Reading a nanobody interface, edit by edit

A methionine on a helix of the target offers its flexible, greasy side chain to a binder, with an aspartate, a glycine-rich loop and a second helix nearby. The target is the nucleoid-associated protein IAA97_09590 from Candidatus Ornithospirochaeta, and the binder is a nanobody. Every complex described here is a computed model, and every binding outcome is a prediction drawn from those models rather than a measurement.

Target sequence: MFPNMNPFELMKTMGSIQSQMKTIKEELSKITATGSAGAGLVEATVNGEFMVQKITISDSAMAMNDKGAIEVLTASAINDAINKVKEKTEERSRELLQEIQRKN

Starting nanobody: QVQLVETGGGLVQPGGSLRLSCAASGFTFSDNSMGWARQVPGKGLEWVSYISKDGNIVYQDSVKGRFTISRDNAKSTVYLQMNSLKPEDTAVYYCATIGYFYSGNIPGISWGQGTQVTVSS

Here is the predicted structure of the unmutated complex.
């Protein structure tokens, strides 16, 4: 909040903050992380909006011929990717907030 | 509580053999796929072999023909017979089970504490 600004300065500052928030959302959505399960049997890539972008099931995992194991490995790889992207987005969010605070 | 306890590691000369055992408890062993992974110094964890609940077996290319995985459902134990060992096989070997673990039935892999295998002249 900027209680000491005149109305014109306040409008410009609010517009700049809104633009920075849009940029932050766009940056976070482009962050990805790849998770793994079974020490490389299945991998998954997830972005900062927690959308799954790719799943890779190895030929060896398929050769196990165990549908239940594939389901567990896939879910585990996705969860691992989600945890990793959470760490990346938290770190980037802190950096961006510090940049905003420094400019203000 | 899922527990996996590996034994049988040690120091062996190149060309030698070791047999790893993994005793399992805290889950229905016969319903779960079991396997082995290893952590080579300076590298991440890599899978070595898996055996499904129905007996289907897969091996990492680098160990095919040298390693044999097996399971004994009556003893809740999975084994890894390692023959013709090479210095490149030096690693901490972890037993693994694929299933639903921890509070909340989280899908995943449960790991043992590991056993050191060292292949050196």
């Amino acid at each position: 909040m900027f209680p000491n600004m005149n109305p014109f300065e306040l409008m410009k500052t609010m517009g700049s903050i809104q633009s920075q928030m849009k940029t932050i959302k766009e940056e976070l959505s482009k962050i990805t992380a790849t998770g793994s399960a079974g020490a490389g049997l299945v991998e998954a890539t997830v972005n900062g909006e927690f959308m799954v972008q790719k799943i890779t099931i190895s030929d060896s995992a398929m050769a196990m011929n165990d549908k239940g194991a594939i389901e567990v490995l896939t879910a585990s790889a996705i969860n691992d990717a989600i945890n990793k992207v959470k760490e990346k987005t938290e770190e980037r969010s802190r950096e961006l907030l510090q940049e905003i605070q420094r400019k203000n | 509580q899922v527990q996996l306890v590996e034994t049988g590691g040690g120091l062996v000369q190149p060309g030698g053999s070791l047999r790893l055992s993994c005793a399992a408890s805290g889950f229905t062993f016969s319903d779960n796929s079991m396997g082995w992974a290893r952590q080579v110094p300076g590298k991440g964890l890599e899978w070595v072999s898996y055996i499904s609940k129905d007996g289907n077996i897969v091996y990492q290319d680098s160990v095919k023909g040298r390693f044999t995985i097996s399971r004994d459902n009556a003893k809740s134990t999975v084994y890894l017979q390692m023959n013709s060992l090479k210095p490149e096989d030096t690693a901490v070997y972890y037993c693994a089970t694929i299933g639903y673990f921890y509070s909340g039935n989280i899908p995943g892999i449960s790991w043992g504490q590991g056993t050191q295998v060292t292949v050196s002249s």

Residues are numbered sequentially along each chain, not by an antibody scheme. Each step edits the parent, meaning the best binder so far, and is compared with it. Edits carry forward only when a step yields a new parent.

What happens with Y to V at position 50 and K to R at position 53? In the binder's CDR2, Y50 hydrogen-bonds to the backbone of target G38 and rests against G38, L41 and M64, while K53 grazes target D66. The pair is predicted to diminish binding. R53 forms a salt bridge with target D66, but V50 reaches only target M64, and binder P107 loses target A75. The charge pair probably cannot make up for the missing tyrosine.

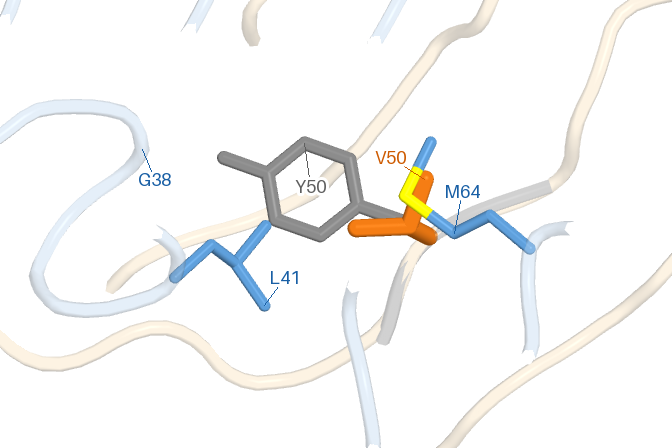
Y to V at position 50, with the old side chain gray, the new one orange, and target G38, L41 and M64 blue. Dashes in these pictures mark polar contacts in a single prediction; some don't hold up in repeat predictions, and the text doesn't count them.

How does S to W at position 52 fare? This small CDR2 serine sits against target D66. The predicted effect is strongly negative. The model finds no reliable placement for the binder, so there are no new contacts to read. A plausible reason is that the indole needs more room than this spot offers.

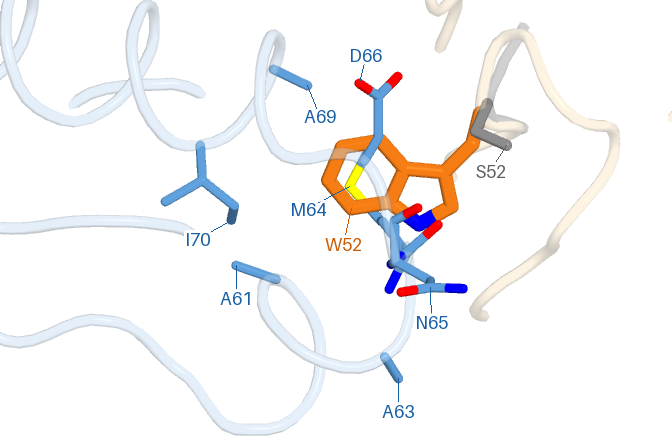
S to W at position 52, laid onto the parent's pose, near target M64, N65, D66 and A69.

What about S to K at position 52 with Y to L at position 100? The serine meets target D66, and Y100, in CDR3, leans on target V72. By the model, this variant is far less likely to bind. Its docking is uncertain, and either crowding by lysine or removal of the aromatic ring could contribute.

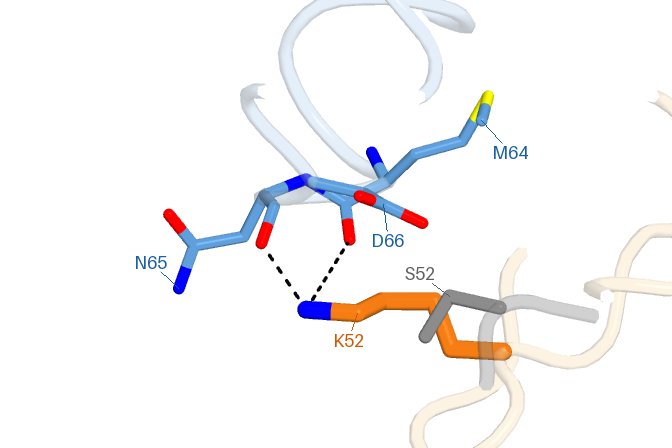
S to K at position 52, beside target M64, N65 and D66.

What follows from Y to G at position 50 and I to V at position 109? Y50 spans target G38, L41 and M64, and I109, in CDR3, contacts target G38 and L73. Predicted binding is about unchanged. G50 only brushes target M64, and V109 touches its old partners lightly. Binder S52 gains target M64 and binder W111 gains target G38, while binder W47 loses its packing with target A39. The new contacts or the valine may offset the lost ring.

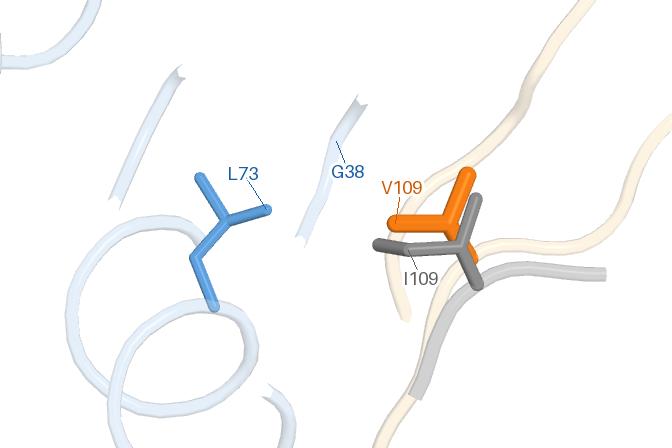
I to V at position 109, with target G38 and L73.

What do I to A at position 98 and P to L at position 107 do? Both CDR3 residues face a target helix, I98 at A69, V72 and L73, and P107 at V72 and A75. The predicted effect is negative. A98 retains only target L73, and L107 only target V72. Thinner coverage of this nonpolar face is the likely cost, though each edit's share is unknown.

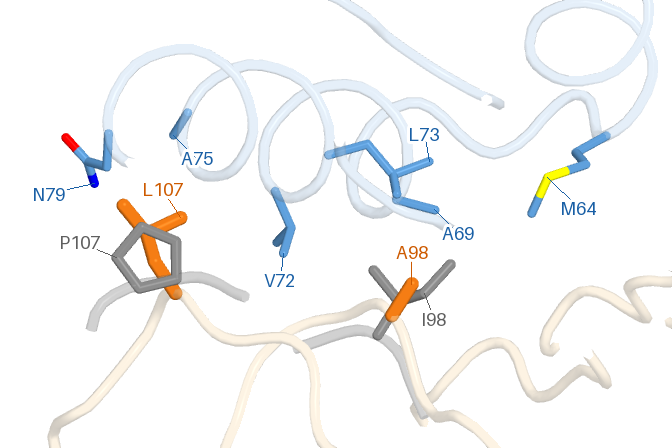
I to A at position 98 and P to L at position 107, with target A69, V72, L73 and A75.

Where does V to Y at position 58 lead? This CDR2 valine lies against target S60, A63 and M64. The predicted effect is neutral. Y58 keeps target A63 and M64. The binder's framework residue W47 trades a backbone hydrogen bond with target A39 for a bond to the G38 backbone, and lies against target G38 and M64 in place of A39 and S60. The exchange appears roughly even.

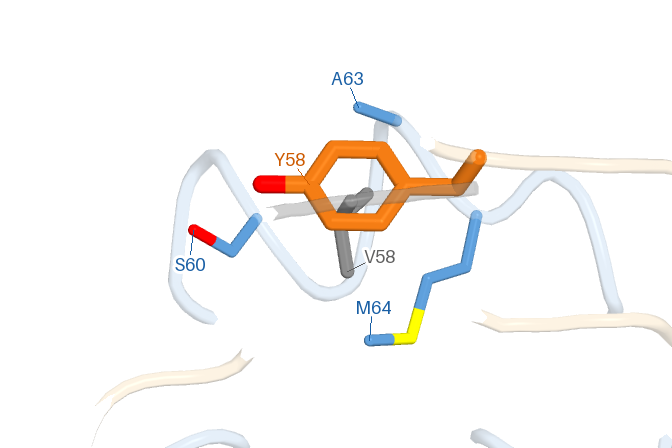
V to Y at position 58, with target S60, A63 and M64.

How does S to K at position 52 behave alone? The serine again starts next to target D66. The edit is predicted to diminish binding sharply, and no dependable complex emerges. Lysine is therefore enough to do this without the edit at position 100. A positive charge might seem to suit an aspartate, but the long side chain probably does not fit.

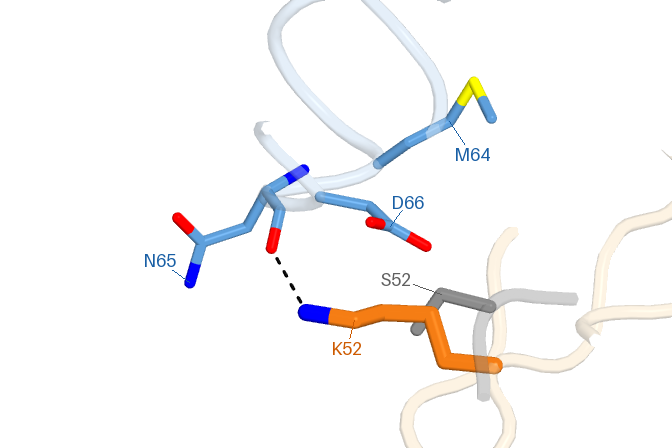
S to K at position 52, near target M64, N65 and D66.

What comes of I to Y at position 98 with G to R at position 99? In CDR3, I98 covers target A69, V72 and L73, and G99 skims V72. The variant is less likely to bind, by the model. Y98 holds only target L73, and R99 still just skims V72. Binder Y50 turns toward target D66 and A69, giving up L41 and moving its hydrogen bond from G38 to D66, and binder N56 loses its bond to target M64. The added bulk seems to disturb the fit as far away as CDR2.

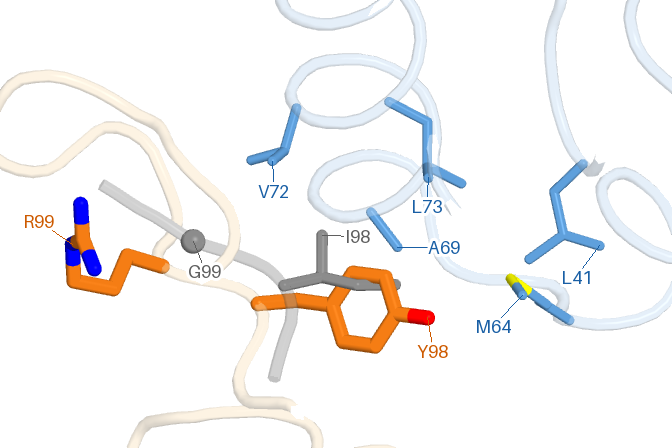
I to Y at position 98 and G to R at position 99, with target M64, A69, V72 and L73.

What is the effect of Y to T at position 50? The tyrosine bonds to the target's G38 backbone and also reaches L41 and M64. The edit is predicted to diminish binding. T50 contacts only target M64, binder W47 loses its backbone bond with target A39, and binder N56 no longer presses on M64. Threonine has a hydroxyl too, but is probably too short to stand in for tyrosine without compensation elsewhere.

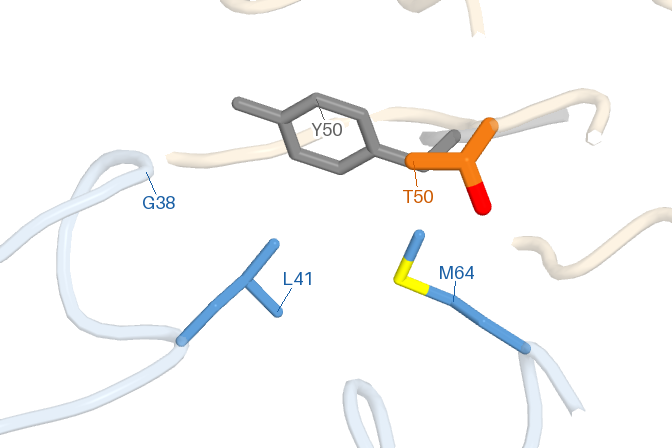
Y to T at position 50, with target G38, L41 and M64.

And N to G at position 56? This CDR2 asparagine nestles against target M64 and hydrogen-bonds to its backbone. The predicted effect is negative. Glycine makes only faint contact with M64. Losing the amide's bond is the simplest explanation, and a more flexible loop may add to the cost.

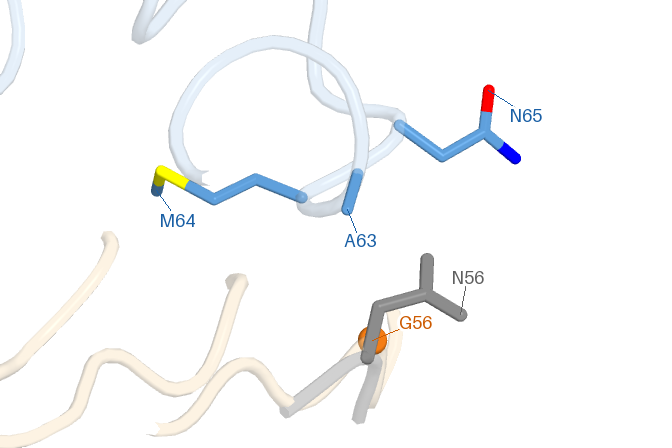
N to G at position 56, with target A63, M64 and N65.

How do S to Y at position 52 and G to V at position 99 turn out? The serine adjoins target D66, and the glycine lightly touches target V72. The model makes this variant much less likely to bind and cannot place it with confidence. The valine's part is unknown, but tyrosine follows tryptophan and lysine in suggesting that position 52 has little spare room.

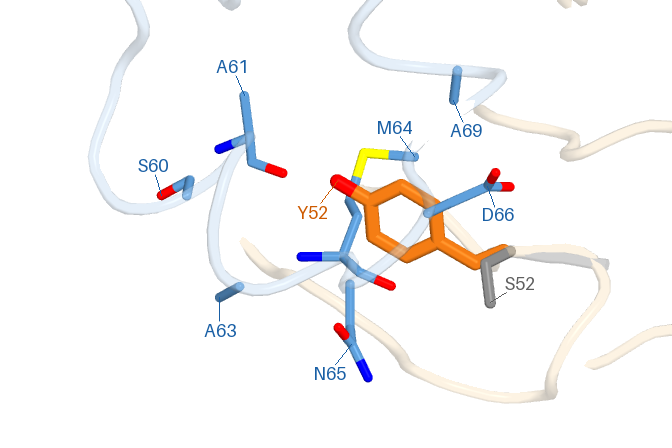
S to Y at position 52, laid onto the parent's pose, near target M64, N65, D66 and A69.

What does V to L at position 58 bring? Valine contacts target S60, A63 and M64. The edit is predicted to diminish binding. Leucine keeps only target S60, binder W47 loses its bond and packing with target A39, and binder Y50 loses its bond to target G38. Since the larger tyrosine is tolerated here, shape is a likelier cause than size.

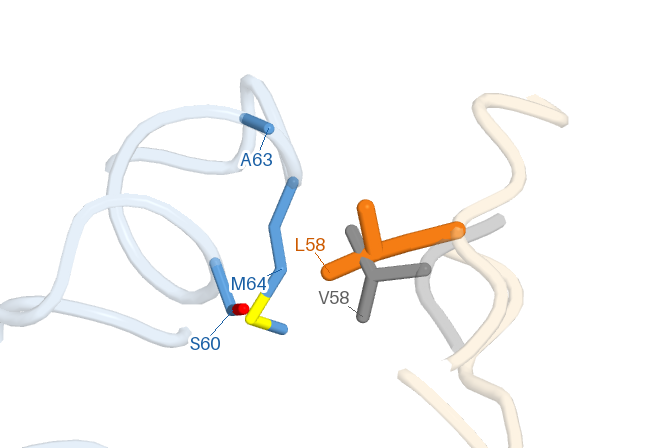
V to L at position 58, with target S60, A63 and M64.

What happens with S to P at position 33 and V to W at position 58? S33, in CDR1, hydrogen-bonds to target D66, and V58 meets target S60, A63 and M64. The pair is predicted to boost binding and gives a new parent. P33 only grazes D66, while W58 keeps all of valine's partners. Binder W47 shifts from target A39 and S60 to G38 and M64, bonding to the G38 backbone. A broad ring may cover the helix well, and proline may stiffen CDR1. Neither edit can claim the gain alone, and the same W47 shift brings no predicted benefit in the earlier Y58 variant.

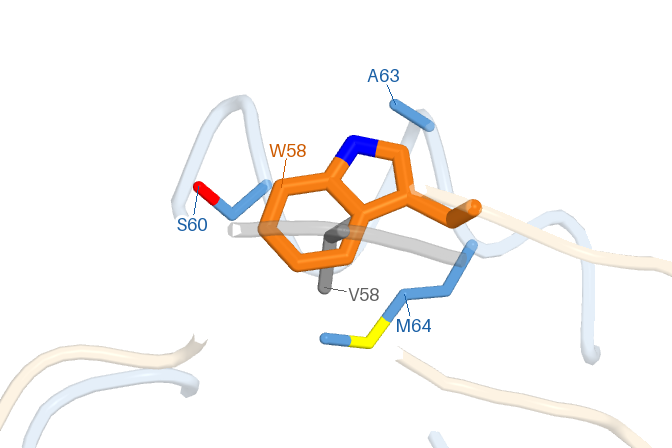
V to W at position 58, with target S60, A63 and M64.

What about W to V at position 58 with I to L at position 98? W58 covers target S60, A63 and M64, and I98 covers target A69, V72 and L73. The predicted effect is strongly negative. V58 misses target S60, L98 meets target M64 and L73 but leaves A69 and V72, and binder W47 returns to its earlier contacts. Loosening the fit on both helices at once may explain the size of the drop.

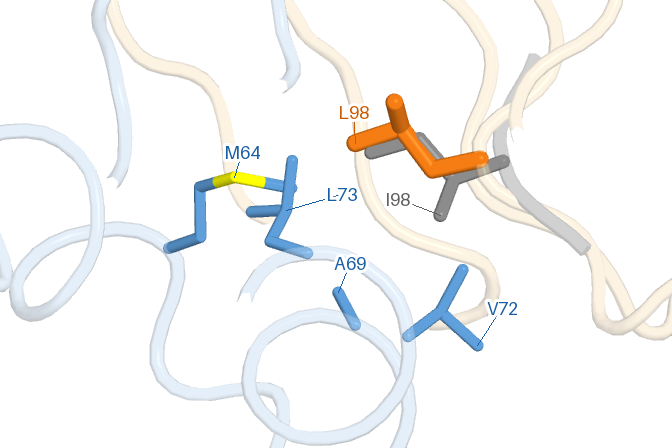
I to L at position 98, with target M64, A69, V72 and L73.

Where do W to Y at position 58 and Y to R at position 100 lead? The tryptophan rests on target S60, A63 and M64, and Y100 on target V72. By the model, the variant is about as likely to bind as the parent. Y58 keeps the same partners, while R100 brushes target V72, A75, S76 and N79. Binder P107 moves from target V72 and A75 to A37 and D80, gaining a backbone bond with G38, and binder W47 loses its packing with G38. One aromatic ring seems able to replace another at position 58.

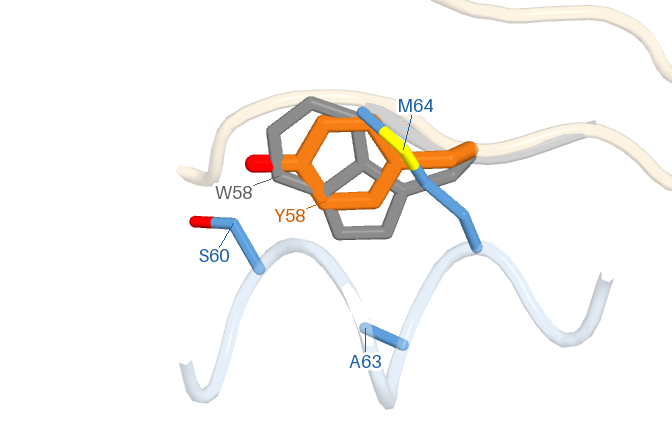
W to Y at position 58, with target S60, A63 and M64.

What do D to E at position 54 and I to R at position 106 do? Neither D54 in CDR2 nor I106 in CDR3 touches the target consistently. The predicted effect is positive, and both edits pass into a new parent. The new residues make no lasting target contact either, and binder S52 loses its packing against target D66. The contacts do not explain this gain.

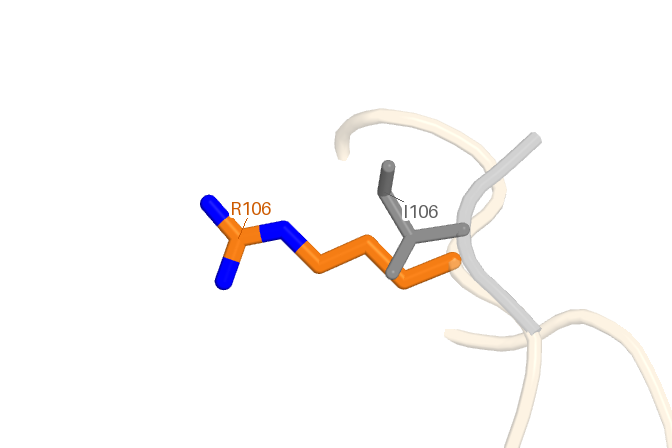
I to R at position 106, with no target residue close enough to be drawn.

How do I to W at position 98 and I to N at position 109 fare? In this parent, I98 sits on target A69, V72 and L73, and I109 on target G38. The pair is predicted to diminish binding greatly. The binder shifts, with W58 losing target S60. W98 contacts target G38 and L73 and makes a backbone hydrogen bond to S76, while N109 bonds to the backbone of target S36. These bonds probably cannot repay the disrupted nonpolar packing.

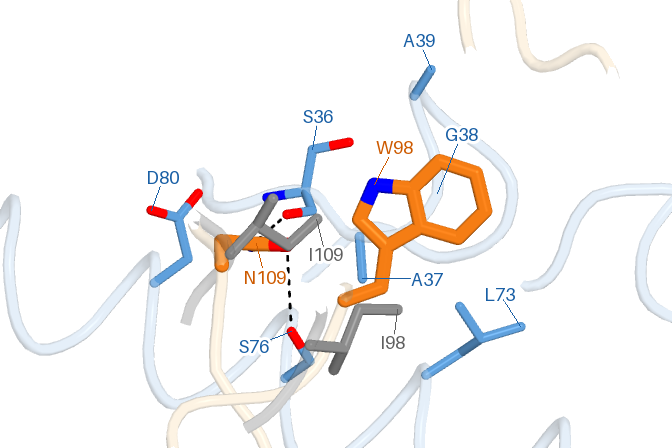
I to W at position 98 and I to N at position 109, with the old binder laid onto the new pose, near target S36, G38, L73 and S76.

What comes of I to V at position 109 alone? The isoleucine presses on target G38. The edit is predicted to boost binding, so this variant becomes the parent. V109 makes light contact with target G38 and L73. Trimming one carbon while staying nonpolar may ease crowding near the target's loop. The result also suggests that this edit cushions the loss of Y50 in the earlier pairing, although the parent there is different.

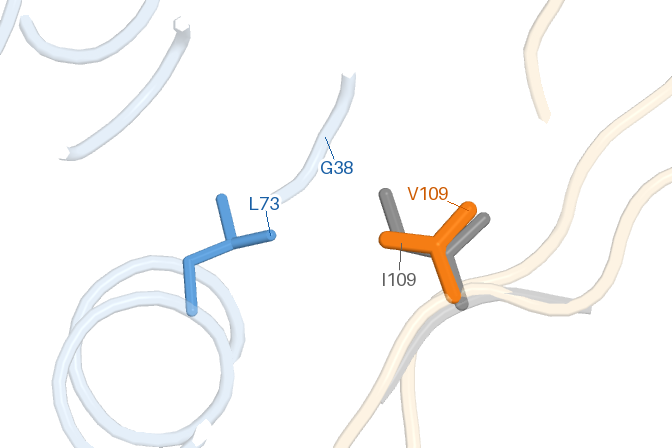
I to V at position 109, beside target G38 and L73.

What follows from W to Y at position 58 and R to K at position 106? W58 lies on target S60, A63 and M64, and R106 has no regular target partner. Predicted binding is about unchanged, and the parent stays. Y58 preserves the packing and adds a hydrogen bond to target S60, while K106 keeps the positive charge and likewise has no regular partner. Both swaps appear conservative, and the extra bond brings no evident gain.

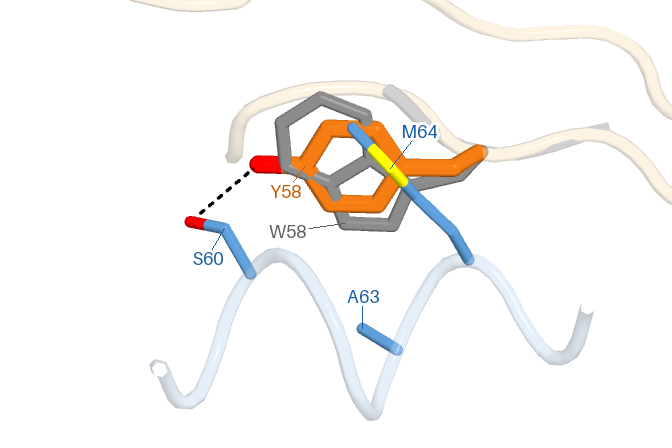
W to Y at position 58, beside target S60, A63 and M64.

The best design overall carries S to P at position 33, D to E at position 54, V to W at position 58, I to R at position 106 and I to V at position 109. By the model, it is far more likely to bind than the starting nanobody, and its interface is predicted with confidence.

Final nanobody: QVQLVETGGGLVQPGGSLRLSCAASGFTFSDNPMGWARQVPGKGLEWVSYISKEGNIWYQDSVKGRFTISRDNAKSTVYLQMNSLKPEDTAVYYCATIGYFYSGNRPGVSWGQGTQVTVSS

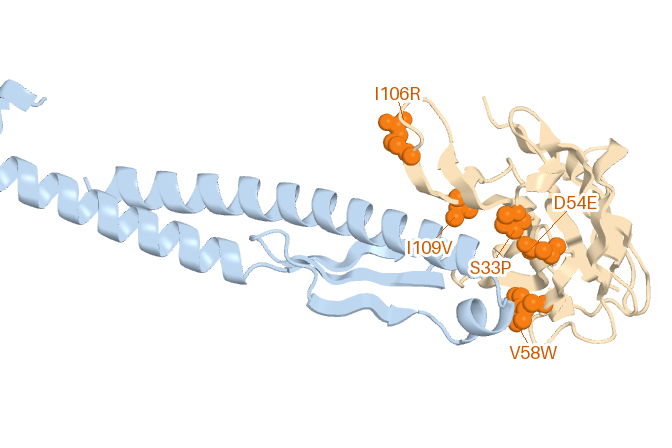
The whole final complex, with the target pale blue, the binder pale orange and the side chains that differ from the start as orange spheres.

The predictions favor a binder that surrounds target M64 with aromatic rings, here W47, Y50 and W58. In the final complex, W47 also bonds to the target's G38 backbone, and Y50 to target D66. With P33 present, tyrosine serves about as well as tryptophan at position 58. On the target's other helix, the favored fit has binder I98 across A69, V72 and L73, supported by binder Y100 and P107, though position 100 appears to tolerate arginine. The binder's framework residues L45 and W111 cover the target loop at G38 and A39.

The predictions also favor a small serine at binder position 52, asparagine over glycine at 56 and valine over isoleucine at 109. P33 is supported only together with W58, and E54 and R106 only as a pair. What the models advise against is a long or bulky residue at 52, leucine at 58, shortening Y50 without compensation, and replacing I98, since every variant that does so has lower predicted binding, although always alongside a second edit.